Designing a minibinder against an AIG2 family protein

The target is an AIG2 family protein from Paraburkholderia silvatlantica, or possibly one domain of it. Its site is mostly helical, with arginines and glutamates beside nonpolar surface, and a strand and loops contribute several lysines.

Target sequence: MDSSSEFSYFAYGSNMSVRRLVARLPSARVVTTGFVTGYKLAFDKLSKKDGSGKCDCEHTGNGGDRVYGVIFSVVRGERQALDTFEGAGKGYEPLSVRVETATGGVYALTYVATKKQPGLQPYHWYKQHVLVGAREANLPDDYVRAIEAVVSIDDPDSARTETELRAYSAI

Starting binder sequence: SKKEELEELKKKFEKYMKQNREKLISMGADMDDLEFRIALMLNDTEDDADVEDVLGIAAIIFKKKGLTEKQIKETLKEVLNQ

Structure prediction before any mutation:
Amino acid sequence: MDSSSEFSYFAYGSNMSVRRLVARLPSARVVTTGFVTGYKLAFDKLSKKDGSGKCDCEHTGNGGDRVYGVIFSVVRGERQALDTFEGAGKGYEPLSVRVETATGGVYALTYVATKKQPGLQPYHWYKQHVLVGAREANLPDDYVRAIEAVVSIDDPDSARTETELRAYSAI
Amino acid sequence: SKKEELEELKKKFEKYMKQNREKLISMGADMDDLEFRIALMLNDTEDDADVEDVLGIAAIIFKKKGLTEKQIKETLKEVLNQ
């Protein structure tokens, strides 16, 4: 398969922040936005690295539930990189999902949590990435407000917080 | 442990970039941007990630910053030998 060809990637968590994603995955480009039906956004994926809560696309089966996100195009040569920082096989698994967009359904690669735990809270910097991405994508106001309402906590590793939030300090 | 290996790799990258700034600049790197992208990549990596996979991400970042395939291979070898 040609490594210069592209695939579609649906980001619904911290990777919706274009600046953050492109810093690590330089070929990524926004195509459109959309949602998957029958899923609810949760911060219940356990980070093995730090114990905090990360985003999950939780299957509910309820037609009123949606997870909104961004469809990126990515060159196939960067797939291994995406799998690595998404933690494929290490708390997430890749999945092809049908994303509803303004122009119809599009199949895209996404990552769903396999290590889930109730009662987790995201770090402030992680929630900030999700919020920046959601606002950049102009996701619905009530969806963004629901994310804003999620309780987040300080990361005891202040150097990590500084590095992560540096993405926005020049804005 | 894999966590220790990844922390050592992070230190090797930081040391290498500090000591080789002029060389990397001559290859086309914006050093503040390169250092930020590498640090962010290392923050995202789970503690049990394979070092070879992490080096693959670093290679992608170097390529975006203008390094040739030959320069990338040599740079990563030099980082590991710190």

The 82-residue binder meets this site with helix 2, helix 3 and the loop between them. Residues belong to the binder unless marked as the target's. All structures and binding effects here are computed estimates, untested by experiment.

1. If K65->E is made, binding is predicted to be far better than in the starting design. Neither side chain at this helix 3 position contacts the target steadily, though N43 newly packs against target R160. The charge reversal might suit the basic site or stabilize the binder, but the contacts leave the size of the gain unexplained. E65 is carried forward.

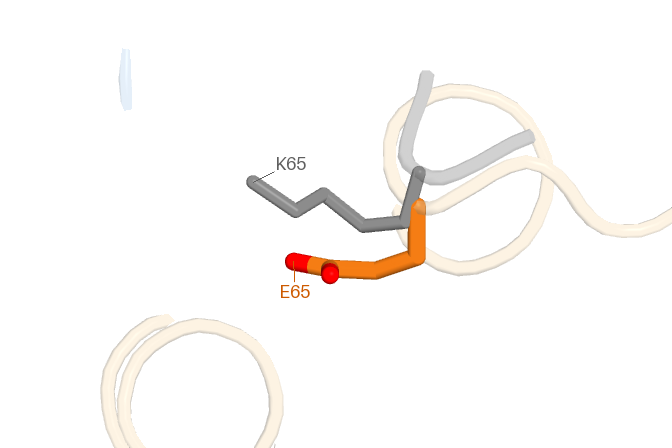
Close-up of K65->E, with the old side chain gray and the new one orange; target residues, blue in these views, are too distant to appear. Only one of the repeated predictions is pictured each time, with dashes for its possible hydrogen bonds; the discussion ignores those that don't recur across predictions.

2. Here R37->V sharply lowers predicted binding. From helix 2, arginine hydrogen-bonds to the backbone of target V22 and A23. Valine still touches target A23 but cannot make those bonds, and L40 and D44 also lose packing. The arginine probably anchors this helix, and it stays.

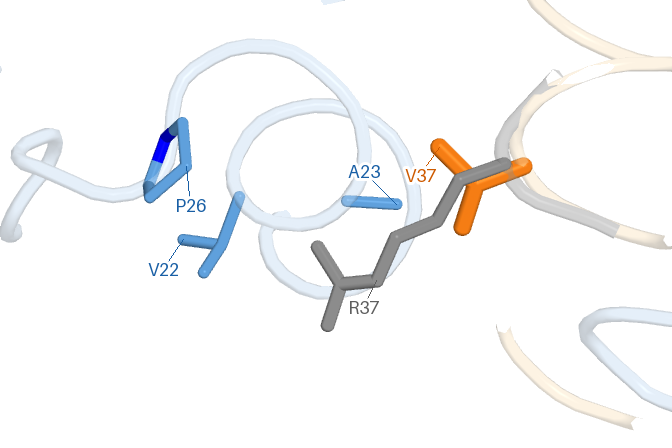
R37->V beside target V22, A23 and P26.

3. The F36->Y mutant is modeled to bind about as well as the best design so far. The ring, on helix 2, keeps its contact with target R166 and trades target A167 for T163. That looks like an even exchange, and the substitution is not kept.

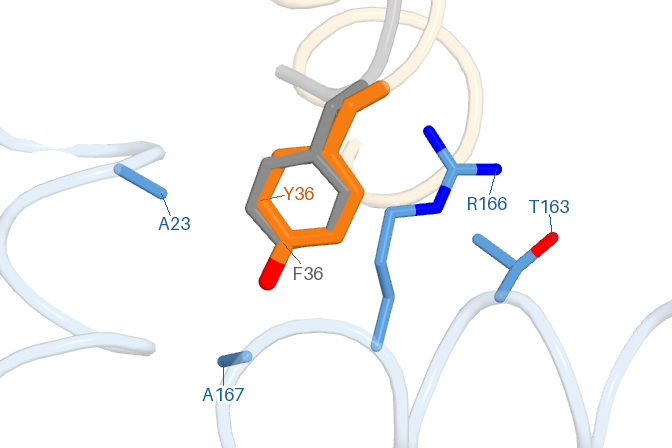
F36->Y with target A23, T163, R166 and A167.

4. For I57->L, the prediction is little change in affinity. Isoleucine on helix 3 rests against target A81 and T84, and leucine also reaches target F85. This largely nonpolar patch seems to accept either shape, so an added contact need not mean a gain. I57 remains.

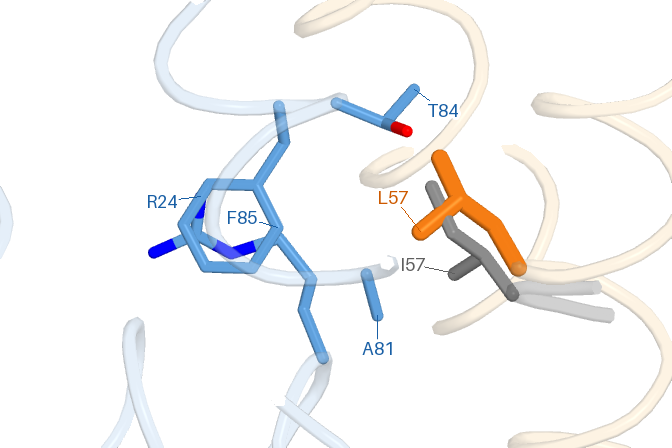
I57->L with target R24, A81, T84 and F85.

5. Modeling places the F36->Y, L42->F and T45->I mutant above the best design so far. Positions 42 and 45 keep their backbone hydrogen bonds to target K49, while I45 in the loop and M41 on helix 2 now pack against target F85. Covering that aromatic ring is a plausible benefit. Y36 was neutral alone, but no single substitution can be credited, and all three are carried forward.

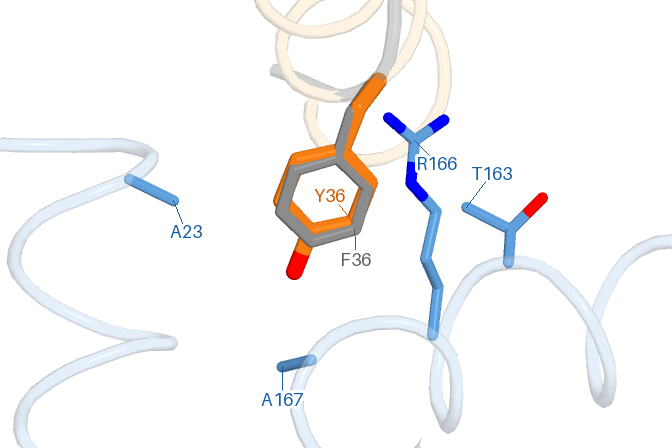
F36->Y, one of this mutant's substitutions, with target A23, T163, R166 and A167.

6. With D50->Q, binding is likely to be comparable. Both side chains at this loop position only graze target K90, which may be why removing the charge matters little. D50 is retained.

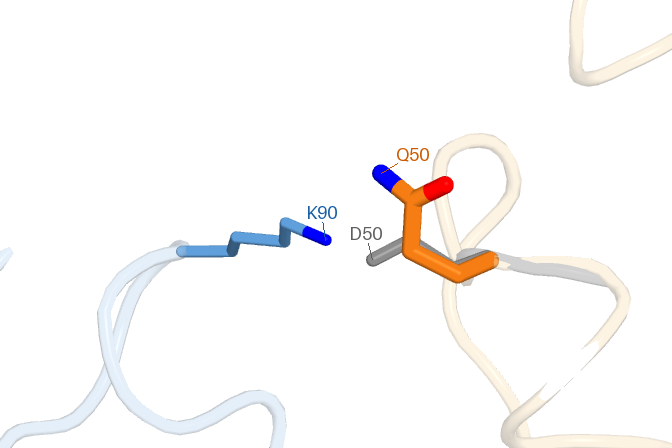
D50->Q near target K90.

7. Here D32->I, E46->G and D47->E together keep predicted binding steady. Position 32 still hydrogen-bonds to target R166 through its backbone. In the loop, glycine gives up the salt bridge to target K45, and position 47 shifts from target K49 to K48. That bridge appears dispensable, unless the other changes compensate. None is adopted.

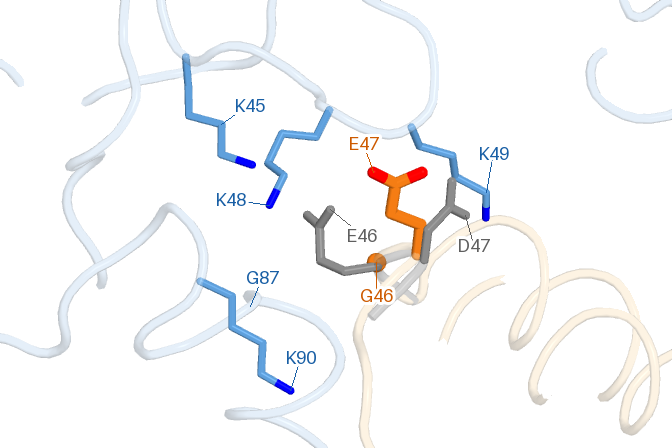
D47->E and E46->G among target K45, K48, K49, G87 and K90.

8. The D48->W mutant is expected to bind less well than the best design so far. Tryptophan keeps the backbone bond to target K90 and adds packing on target G87, but loses the salt bridge to target K48. E46 also loses its bridge to target K45, suggesting that the bulky ring disturbs the loop. D48 stays.

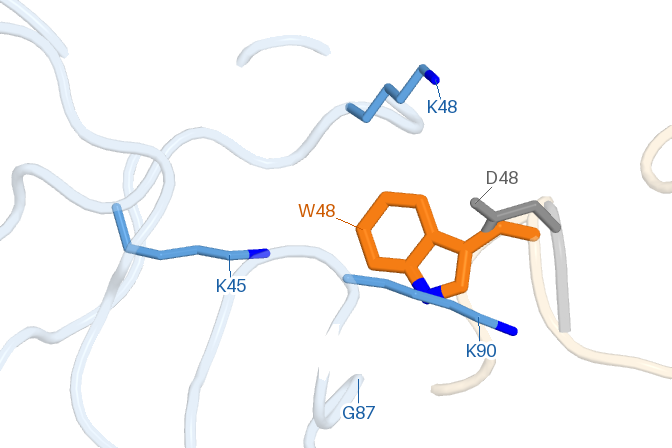
D48->W among target K45, K48, G87 and K90.

9. For I60->K, the prediction is reduced affinity. Isoleucine on helix 3 packs against target P26 and E78, whereas lysine merely brushes target G77 and forms no salt bridge with the glutamate. R37 and L40 lose contacts too, so nonpolar packing here may help seat both helices. I60 is kept.

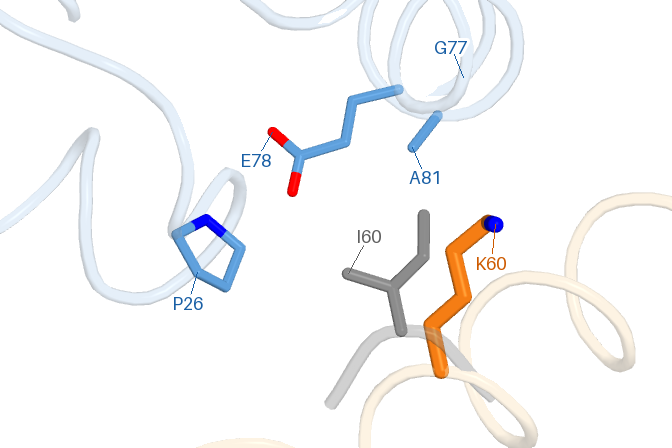
I60->K with target P26, G77, E78 and A81.

10. Modeling puts the F42->N, E46->K and K64->Q mutant far below the best design so far. N42 preserves the backbone bond to target K49, and Q64 still rests on target P26. K46, however, replaces a salt bridge with a positive charge beside target K45, and R37 loses contacts. Repulsion could cost more than the simple loss of charge in mutant 7, though it is not isolated here. The set is dropped.

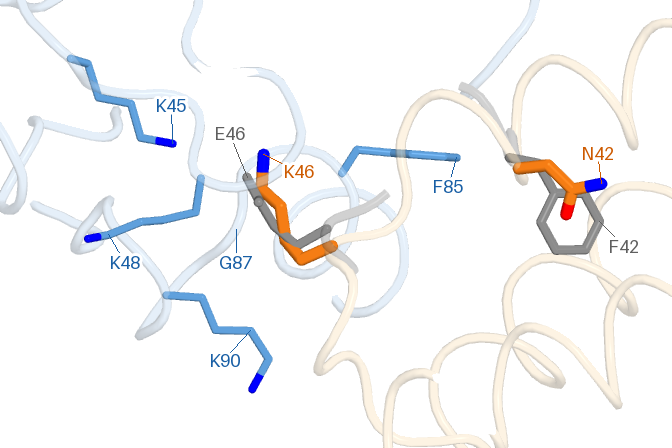
E46->K and F42->N with target K45, K48, F85, G87 and K90.

11. If D48->N is made, binding is likely to stay about the same. Asparagine loses the salt bridge to target K48 but retains the backbone bond and packing with target K90. Tryptophan lost the same bridge, so its penalty more likely came from bulk than from the missing charge. D48 remains.

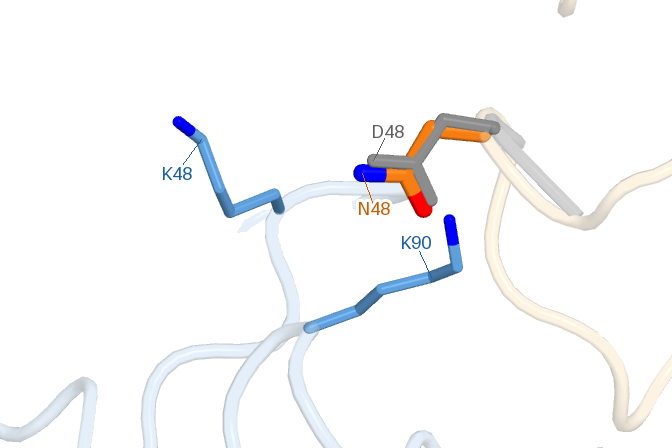
D48->N beside target K48 and K90.

12. Here Y36->Q, N43->K and I60->F greatly lower predicted binding. Glutamine loses the ring's packing on target T163 and R166. K43 forms a salt bridge with target E164 but sits near the positive target R24, and D44 loses its bridge to target R20. F60 keeps isoleucine's contacts and adds target G77. The helix 2 changes are the likelier causes, but all three are discarded untested singly.

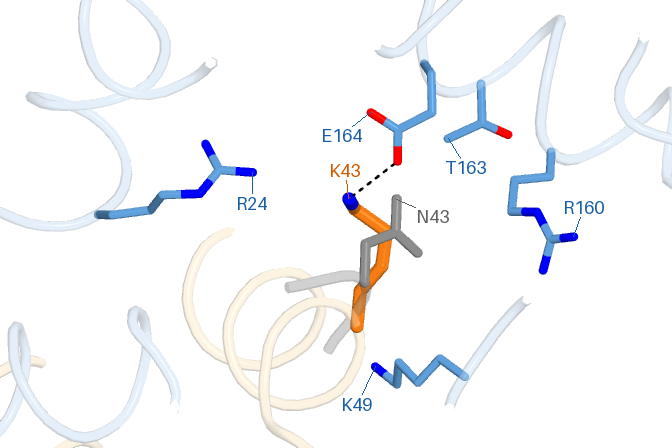
N43->K with target R24, K49, R160, T163 and E164.

13. The L40->M, D44->M and K64->Y mutant is modeled as a far weaker binder than the best design so far. M40 and Y64 preserve their predecessors' contacts. M44, on helix 2, packs against target R20 and R24 but cannot form aspartate's salt bridges to them. Leaving both arginines without that partner probably contributes to the loss, and the mutant is set aside.

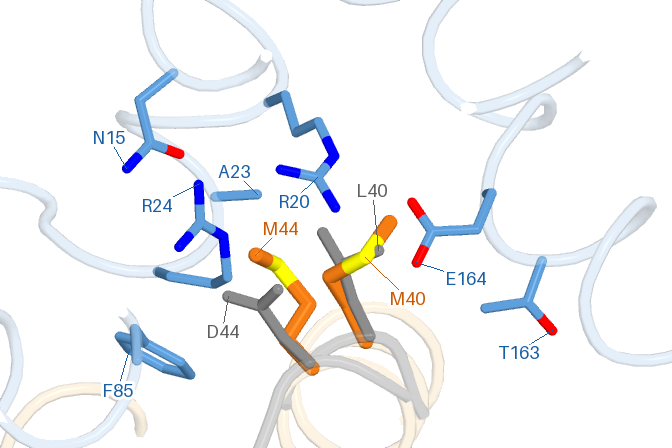
D44->M and L40->M with target N15, R20, A23, R24, F85, T163 and E164.

14. For A39->F, the predicted effect on affinity is neutral. Even the large ring makes only glancing contact with target T163, as alanine did, so this helix 2 position seems peripheral. A39 stays.

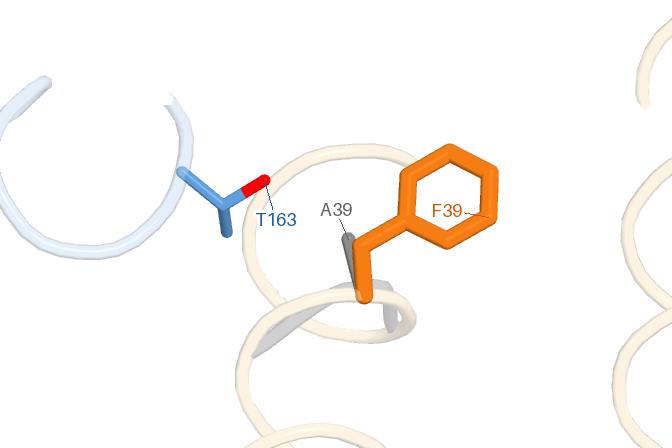
A39->F near target T163.

15. Modeling ranks the L40->E, D48->E and I57->M mutant far below the best design so far. No reliable bound arrangement emerges, so its contacts cannot be interpreted. One suspicion is that glutamate is unwelcome where L40 packed against target R24 and the acidic target E164. Nothing is carried forward.

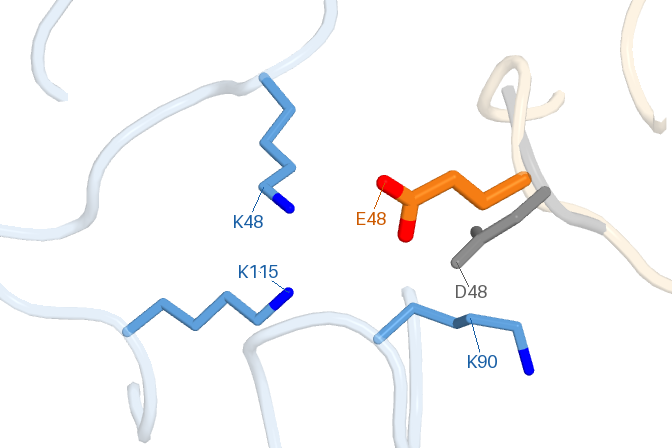
D48->E with target K48, K90 and K115.

16. If L40->E, D48->E and I57->V are made, binding is likely to be far poorer. V57 keeps isoleucine's contacts and E48 still bridges to target K48, though it loses target K90. E40 only skims target R24 and T163, while Y36 and R37 lose contacts. This points toward position 40, but E48 accompanies E40 in both mutants and may share the blame. These substitutions are also dropped.

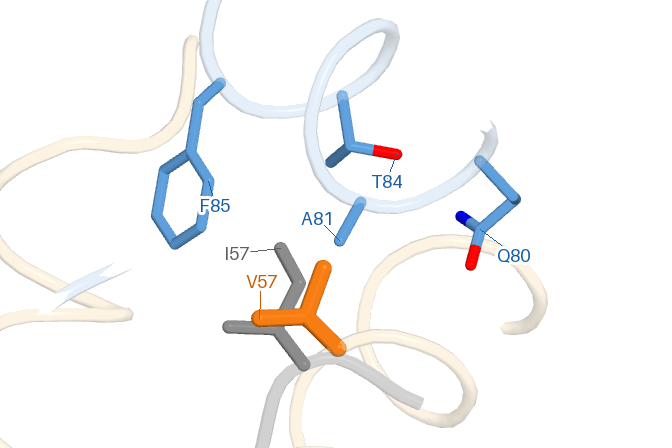
I57->V with target Q80, A81, T84 and F85.

17. Here I61->F raises predicted binding. Isoleucine on helix 3 has no lasting target contact, whereas phenylalanine reaches target R24. An aromatic face suits arginine's flat, charged group and its hydrocarbon stem, which may explain the gain. Y36 also moves from target T163 to A23. F61 is carried forward.

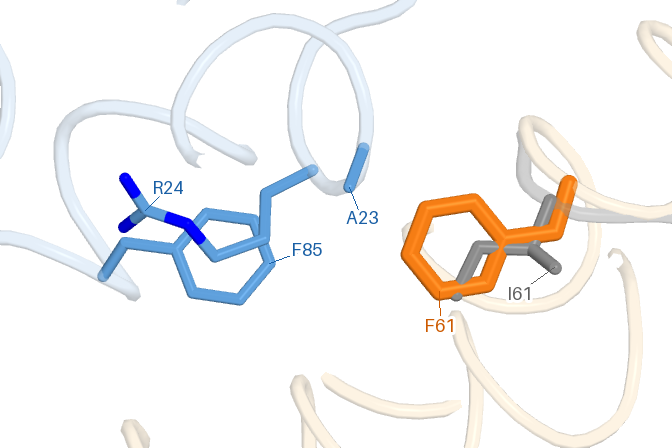
I61->F with target A23, R24 and F85.

18. The E7->K, D32->G and F61->I mutant is predicted to bind less well than the best design so far. Position 7, on helix 1, stays out of steady contact, and G32 gains a backbone bond to target R166. Restoring isoleucine removes the packing on target R24, a likely cause given mutant 17, although the other two may contribute. None is kept.

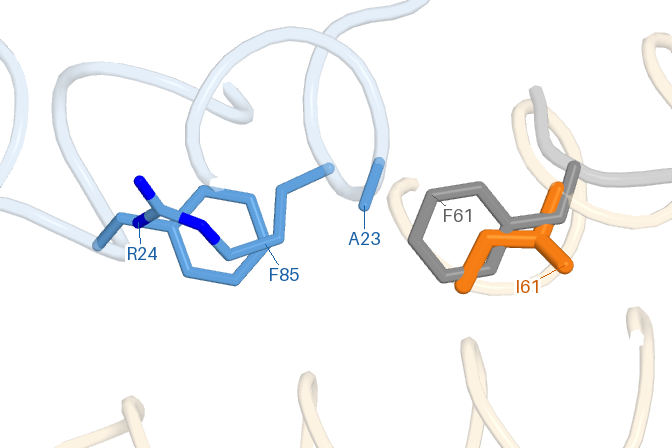
F61->I with target A23, R24 and F85.

The best design overall is mutant 17, which carries F36->Y, L42->F, T45->I, I61->F and K65->E. It is predicted to bind far better than the start, with a confidently modeled interface.

Final binder sequence: SKKEELEELKKKFEKYMKQNREKLISMGADMDDLEYRIALMFNDIEDDADVEDVLGIAAIFFKKEGLTEKQIKETLKEVLNQ

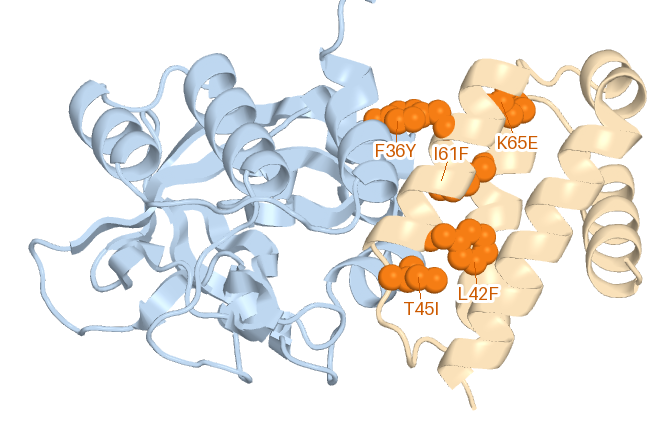
The final complex, with the target pale blue, the binder pale orange and side chains that differ from the start as orange spheres.

The predictions favor a binder that surrounds target R24 with an aromatic ring at 61, leucine at 40 and aspartate at 44, which also pairs with target R20. They favor arginine at 37 for the backbone of target V22 and A23, nonpolar side chains at 41, 45 and 57 around target F85, and isoleucine at 60 against target P26. Either phenylalanine or tyrosine serves at 36, and glutamate is preferred to lysine at 65 despite making no steady contact. Backbone bonds to target K49 and K90 accompany a loop whose individual salt bridges seem less important, with compact aspartate or asparagine suiting 48.

The predictions argue against valine at 37, tryptophan at 48 and lysine at 60. Less certainly, since these come only from combined substitutions, they disfavor glutamate at 40, lysine at 43 or 46, and losing the ring at 36 or the acid at 44.